# Minibinder changes against a transglutaminase-like cysteine peptidase

The target is a transglutaminase-like cysteine peptidase from Gammaproteobacteria.

Target sequence: MLAVRRMQALLSLIAENSNRPERLKINLVNDFFSKVTYTEDKQVWGVNDFWSTPAELLAKDKGDAEDFAIAKYFTLIAMGVDEKKLYFSYVTATRIKRSHMVLTYFRTPTSEPLVLDSLTDRVLKASVRSDLIPIYSFNAKDLRDSTQASSKQGFESSMHLWGQMINRMQQGILK

Starting binder: RWREHFRAANGGRSPEEREALWAEPDPDPPFRSPEDVVLQMIRNFAATEDGEVDFLELRRAYRRLR

Co-folded model of the target and the binder:
């Protein structure tokens, strides 16, 4: 089955590269997911609120911006990248005139972040991505600590969708 | 604009203040190890494929490569 081959390829990527420099891990992960079909969930604009687990994304071989960001996030932490370095950033993507999600990576808190974006296979500094206007950002640790990261309306929806996705990921072993 | 954005996303904390927080140990980490993340992905994949996938073979293959 093609889905099994995609999962095996992801596992090989993780196993073979977990001791590589982080910048290379970032590039490899972004390149891996660039081969998955990008699509917009078409049922209802603004209410297509389903966030796929990495496994679900690979099984479908297609996903939207949130699905890609989530898959890259978990792959990087599986490769040993500290989750504190990774933020999910909800943005306006001005070239397509739509809300969009990217994963941002900080080598250190004072460094300029890199942007992993499903709309391009290039990992660029945020300052080069003038086509993206940030709306809100969060990382998973902020969600767990119950610390207020943002009061923006979209953040509350993200917390709910994240929780639903996590429940499926963790409950999968019960079947 | 990203700099100001991330300051706001971190409760107004500067990058230097965030660096101090990054140095603190996480008392309640979400995963015990990077391998735990991998194993959860494999388990979820086996469940997503509704029994079409051998979880034990995938786990064994991953551990052999590691």
């Amino acid at each position: 089955m093609l889905a099994v081959r995609r999962m095996q390829a992801l596992l090989s990527l993780i196993a073979e590269n977990s001791n590589r420099p982080e910048r290379l891990k970032i590039n490899l992960v972004n390149d891996f997911f660039s081969k998955v079909t990008y699509t917009e969930d078409k049922q209802v604009w603004g209410v297509n609120d389903f966030w796929s687990t990495p496994a679900e994304l690979l099984a479908k071989d297609k996903g939207d911006a949130e699905d890609f960001a989530i898959a890259k996030y978990f792959t990087l932490i599986a490769m040993g990248v500290d989750e504190k370095k990774l933020y999910f950033s909800y943005v306006t993507a001005t070239r397509i005139k739509r809300s969009h999600m990217v994963l941002t990576y900080f080598r250190t808190p004072t460094s300029e972040p890199l942007v992993l974006d499903s709309l391009t296979d290039r990992v660029l500094k945020a300052s080069v991505r003038s086509d993206l206007i940030p709306i809100y950002s969060f990382n998973a640790k902020d969600l767990r600590d119950s610390t207020q990261a943002s009061s923006k309306q979209g953040f509350e929806s993200s917390m709910h969708l994240w929780g639903q996705m996590i429940n499926r990921m963790q409950q999968g072993i019960l079947k | 604009r990203w700099r100001e954005h991330f300051r706001a996303a971190n409760g107004g904390r500067s990058p230097e203040e965030r660096e101090a927080l990054w140095a603190e140990p996480d008392p309640d980490p979400p995963f015990r190890s990077p391998e735990d993340v991998v194993l959860q992905m494999i388990r979820n994949f086996a469940a997503t494929e509704d029994g079409e996938v051998d979880f034990l073979e995938l786990r064994r293959a991953y551990r052999r490569l590691r």

Every structure and binding outcome here is computed, not measured.

## Trial 1: D28N/Q40H

For D28N/Q40H, the model expects binding to rise. In binder helix 3, Gln40 only grazes target Met169 and Gln170, whereas His40 rests against both and reaches target Ile173. Loop residue 28 gives up a marginal contact with target Arg144. The flat histidine ring may supply the gain, though the changes are not tested separately. Both enter the working design.

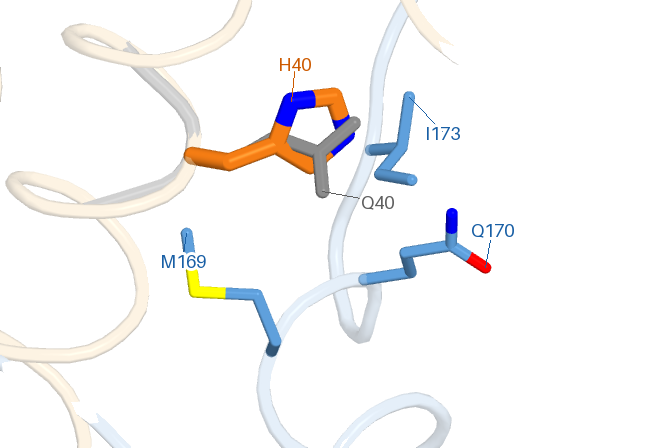
Q40H beside target Met169, Gln170 and Ile173, with the old side chain gray, the new one orange and target residues blue. Throughout, dashed lines are the polar contacts of just the one model drawn; only those that persist from model to model count as bonds in the text.

## Trial 2: E16M/L65Y

The E16M/L65Y variant is predicted to associate less readily than the working design. In helix 4, Tyr65 meets the same target residues as leucine, Ser12 and Ala15, so its bulk adds no partner. Position 16 in helix 2 loses a faint contact with target Thr110, and binder Phe31 leaves target Ile77. Neither change is kept.

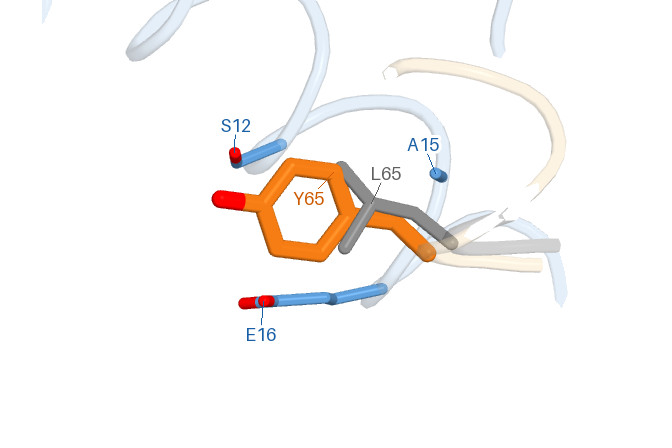
L65Y beside target Ser12, Ala15 and Glu16.

## Trial 3: I42G/L65V

In the computational screen, I42G/L65V is predicted to weaken binding greatly. Binder Ile42 normally covers target Leu11, and binder Leu65 meets target Ser12 and Ala15. The variant cannot be placed reliably, so its contacts are unknown. Both changes remove hydrophobic surface, and glycine may also destabilize helix 3. The working design stands.

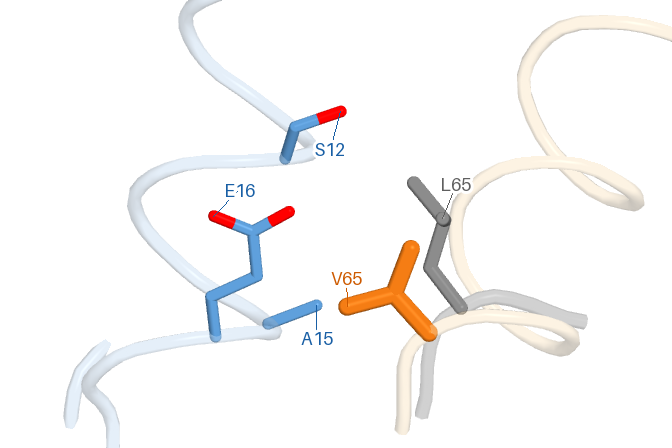
L65V beside target Ser12, Ala15 and Glu16.

## Trial 4: H40Y/R43T

With H40Y/R43T, predicted binding moves downward. Binder Tyr40 retains target Met169 and Gln170, and binder Thr43 retains target Gly172, but both helix 3 positions lose target Ile173. A looser hold on the target's C-terminal tail could explain the decline. The pair is dropped.

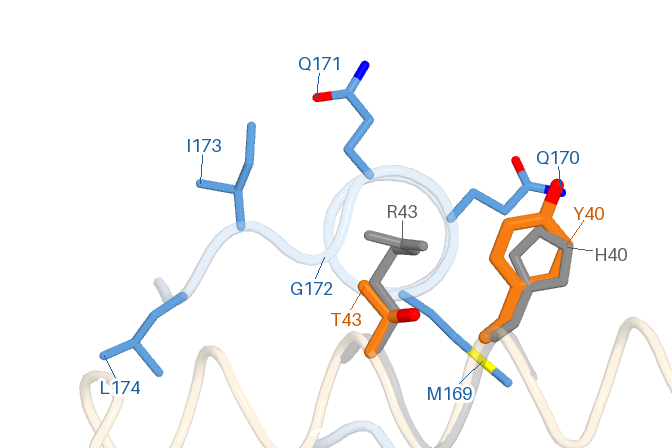
H40Y/R43T along target residues Met169 to Leu174.

## Trial 5: V37L/E52D

The modelled affinity of V37L/E52D trails that of the working design. In helix 3, Leu37 keeps target Ile77 and Ala78 and adds Phe74, but binder Phe31 loses target Ile77, perhaps through crowding. Binder loop residue 52 has no stable partner before or after. Neither change is kept.

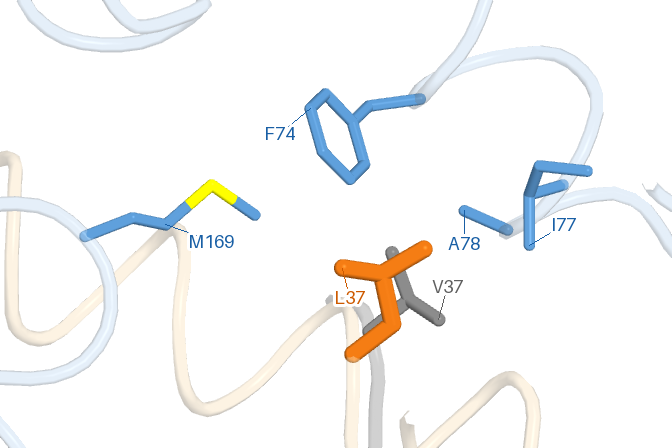
V37L among target Phe74, Ile77, Ala78 and Met169.

## Trial 6: R18Q/L21Y

The variant assessed here is R18Q/L21Y, and its predicted binding is stronger than the working design's. In helix 2, Leu21 merely brushes target Lys84, while Tyr21 hydrogen-bonds to target Asp142 and Asp145. Its hydroxyl plausibly suits this acidic patch. Binder Gln18 preserves arginine's hydrogen bond to target Tyr87 and lies against target Pro109, and binder Arg13 gains a salt bridge to target Asp142. Both changes are carried forward.

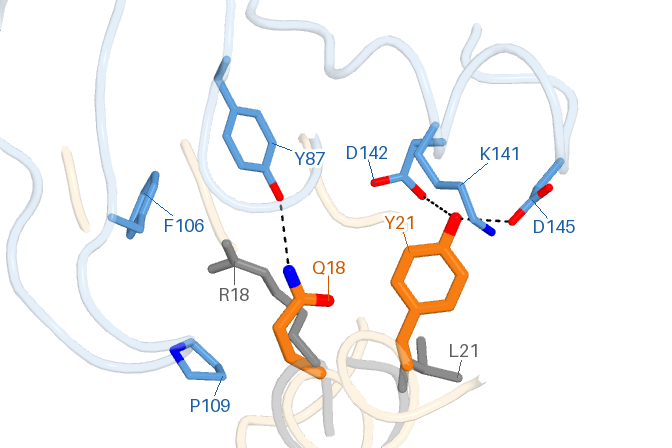
R18Q/L21Y with target Tyr87, Pro109, Asp142 and Asp145.

## Trial 7: N44D/D50P

For N44D/D50P, the model expects binding to rise. In helix 3, Asp44 keeps asparagine's hydrogen bond to target Thr53 and contact with Ala55, but brings a like charge near target Glu56. Loop residue 50 has no lasting contact in either form, so the local contacts do not explain the gain. It may be indirect: binder Leu39 and His40 now reach target Leu174, and binder Arg43 hydrogen-bonds to the backbone of target Arg168. Both changes join the working design.

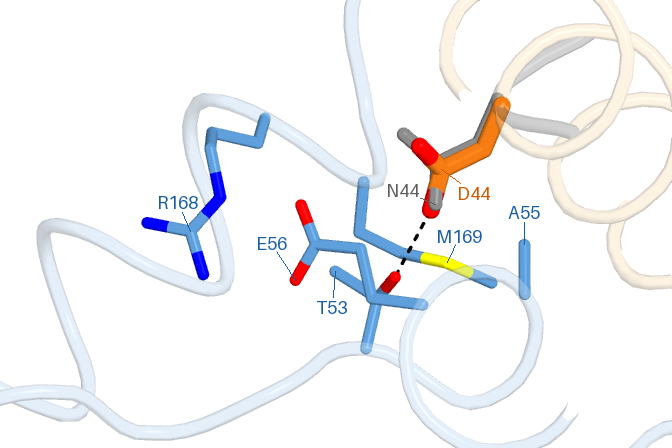
N44D near target Thr53, Ala55 and Glu56.

## Trial 8: A8R/N10R

In the screen, A8R/N10R is predicted to leave binding about unchanged. In helix 1, Arg10 keeps the hydrogen bond to target Tyr87, lies against that ring and target Phe106, and bonds to the backbone of target Pro109. Binder position 8 stays unengaged. Losses may offset these gains, as binder Gln18 no longer bonds to target Tyr87 and binder Leu39 and His40 release target Leu174. The working design stands.

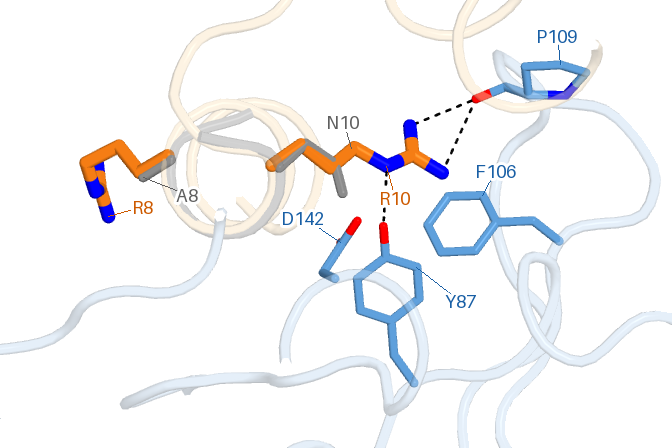
A8R/N10R with target Tyr87, Phe106, Pro109 and Asp142.

## Trial 9: A9D/E52R

The predicted direction of binding for A9D/E52R is downward. In helix 1, Asp9 keeps its backbone hydrogen bond to target Gln148 and adds a bond to the backbone of target Ser137. Binder Arg52 only skims target Met1 and Val4, whereas the working design's Glu52 now sits against Val4. That loss, or the cost of partly burying aspartate, may outweigh the new bond. Both changes are dropped.

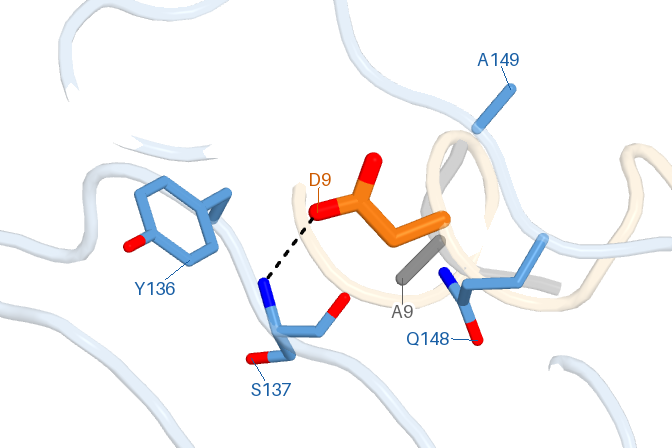
A9D beside target Tyr136, Ser137 and Gln148.

## Trial 10: H5F/W22L

The computed affinity of H5F/W22L falls short of the working design's. In helix 1, Phe5 stays against target Pro134 and Tyr136 but cannot reproduce histidine's hydrogen bond to target Ser137. In helix 2, Trp22 spans target Lys84, Lys85 and Phe106 through Pro109. Binder Leu22 retains only Lys84 of these and meets target Asn139 and Lys141 instead, suggesting that the original site needs a broad ring. Neither change is kept.

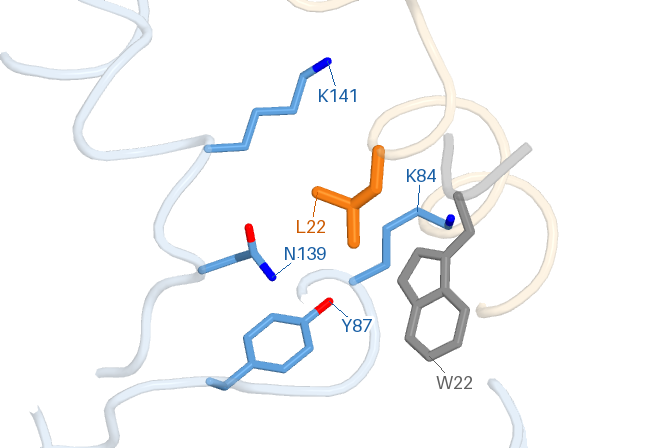
W22L near target Lys84, Asn139 and Lys141, with the old binder laid onto the new pose.

## Trial 11: H40L/T48H

Here the variant is H40L/T48H, and its modelled binding is weaker than the working design's. In helix 3, His48 adds a hydrogen bond to target Glu56, which threonine only leans on. Binder Leu40 keeps target Met169 and Gln170 but loses Leu174, and binder Phe31 leaves target Phe74, Ile77 and Gln170. The lost packing probably costs more than the bond returns. The working design stands.

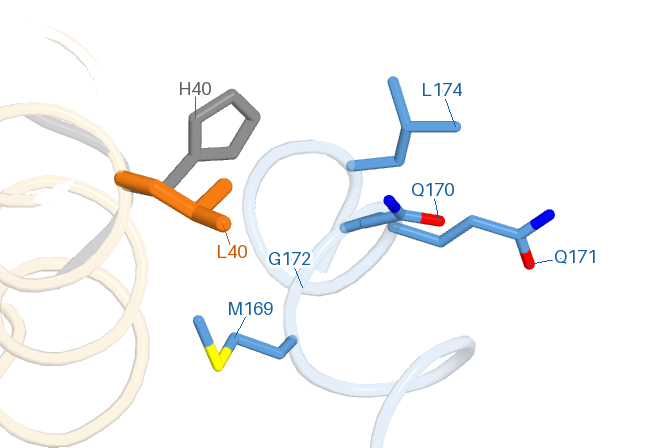
H40L beside target Met169, Gln170 and Leu174.

## Trial 12: E19A/W22E

For E19A/W22E, the model expects binding to fall sharply. In helix 2, Ala19 loses glutamate's contact with target Pro109. Binder Glu22 touches target Lys84 and makes a backbone hydrogen bond to target Lys141, but abandons the rest of tryptophan's footprint. As with leucine, the missing ring is a likely cause, and the added charge or the Ala19 change may deepen the loss. Both are discarded.

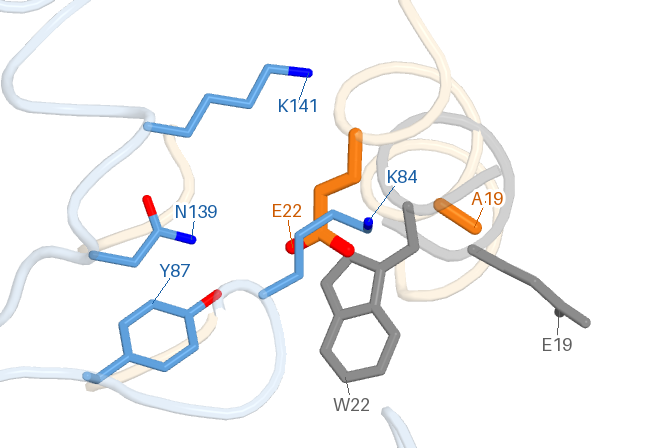
E19A/W22E with target Lys84, Tyr87 and Lys141, the old binder laid onto the new pose.

## Trial 13: M41D/T48M

The M41D/T48M variant is predicted to associate far less readily than the working design. In helix 3, Met41 lies against target Pro54 and Met169. Binder Asp41 loses the proline and hydrogen-bonds to target Thr53 and the Ala55 backbone, while binder Met48 loses target Glu56. The pose shifts, and binder Val37 leaves target Ile77 and Ala78. A short, charged side chain probably fits methionine's nonpolar site poorly. Neither change is kept.

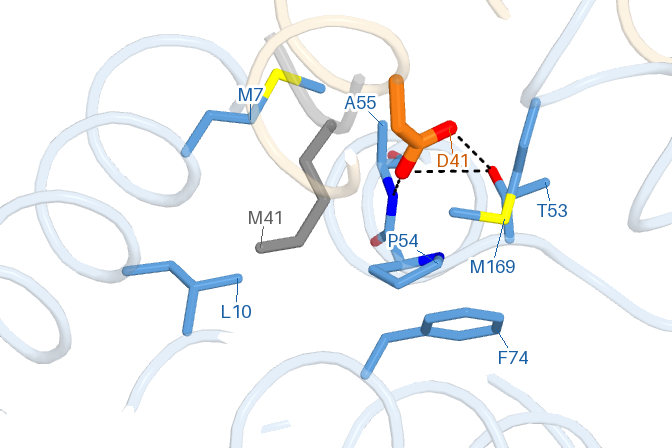
M41D among target Thr53, Pro54, Ala55 and Met169.

## Trial 14: Q18L/V37A

With Q18L/V37A, predicted binding heads downward. Binder Leu18 lacks the polar group that bonds to target Tyr87 and only grazes target Pro109. Binder Ala37 keeps target Ala78 but no longer reaches Ile77. Either loss could account for the result, and the working design stands.

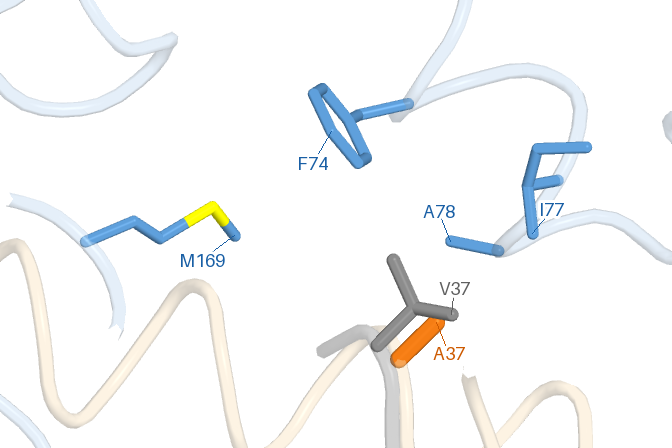
V37A near target Phe74, Ile77 and Ala78.

## Trial 15: A9L/E52Y

The predicted affinity of A9L/E52Y trails that of the working design. Binder Leu9 lies against target Tyr87, Ser137 and Gln148 but loses alanine's backbone hydrogen bond to Gln148. Binder Tyr52 only brushes target Met1 and Val4, and binder Arg13 loses its salt bridge to target Asp142. The added bulk apparently does not repay these losses. The pair is dropped.

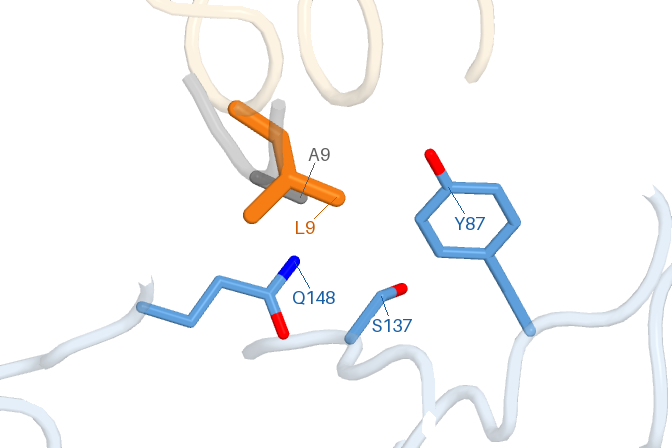
A9L beside target Tyr87, Ser137 and Gln148.

## The resulting design

The best design carries R18Q/L21Y/D28N/Q40H/N44D/D50P, from trials 1, 6 and 7. It is predicted to bind far better than the starting binder, with a confidently modelled interface.

Final binder: RWREHFRAANGGRSPEEQEAYWAEPDPNPPFRSPEDVVLHMIRDFAATEPGEVDFLELRRAYRRLR

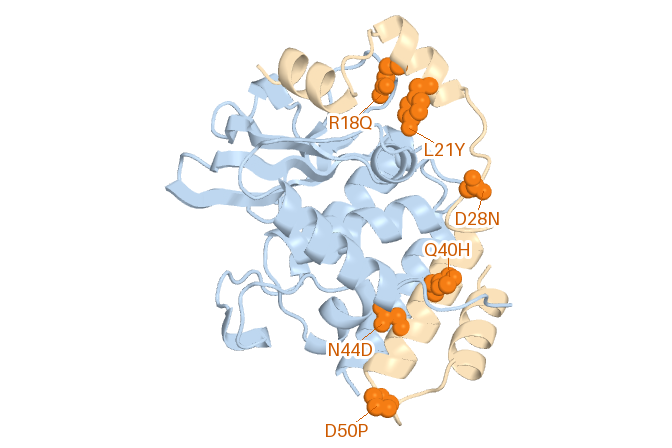
The final complex, with the target pale blue, the binder pale orange and side chains that differ from the start as orange spheres.

## What this target wants from a binder

All changes come in pairs, so preferences at single positions are inferences. In binder helices 1 and 2, the predictions favor aromatic packing supported by hydrogen bonds. Binder Trp2 and Phe6, never varied, cover the target's strands, and binder Trp22 spreads from target Lys84 to the loop around Pro109. Hydrogen-bonding side chains are favored at binder His5, Gln18 and Tyr21, which face target Ser137, Tyr87 and the Asp142/Asp145 patch respectively.

In binder helices 3 and 4, the predictions favor closely fitted hydrophobic residues: Val37, Met41, Ile42 and Leu65, with loop residue Phe31 kept against target Ile77. They also favor binder His40 along the target's tail, the binder's Asp44/Pro50 pair, and retaining its Ala9, Thr48 and Glu52.

The largest predicted losses accompany an acid in place of binder Trp22 or Met41, or trimming binder Ile42 and Leu65 together. The predictions also disfavor resizing binder Val37 or Leu65 in either direction, and gaining a hydrogen bond at the expense of established packing.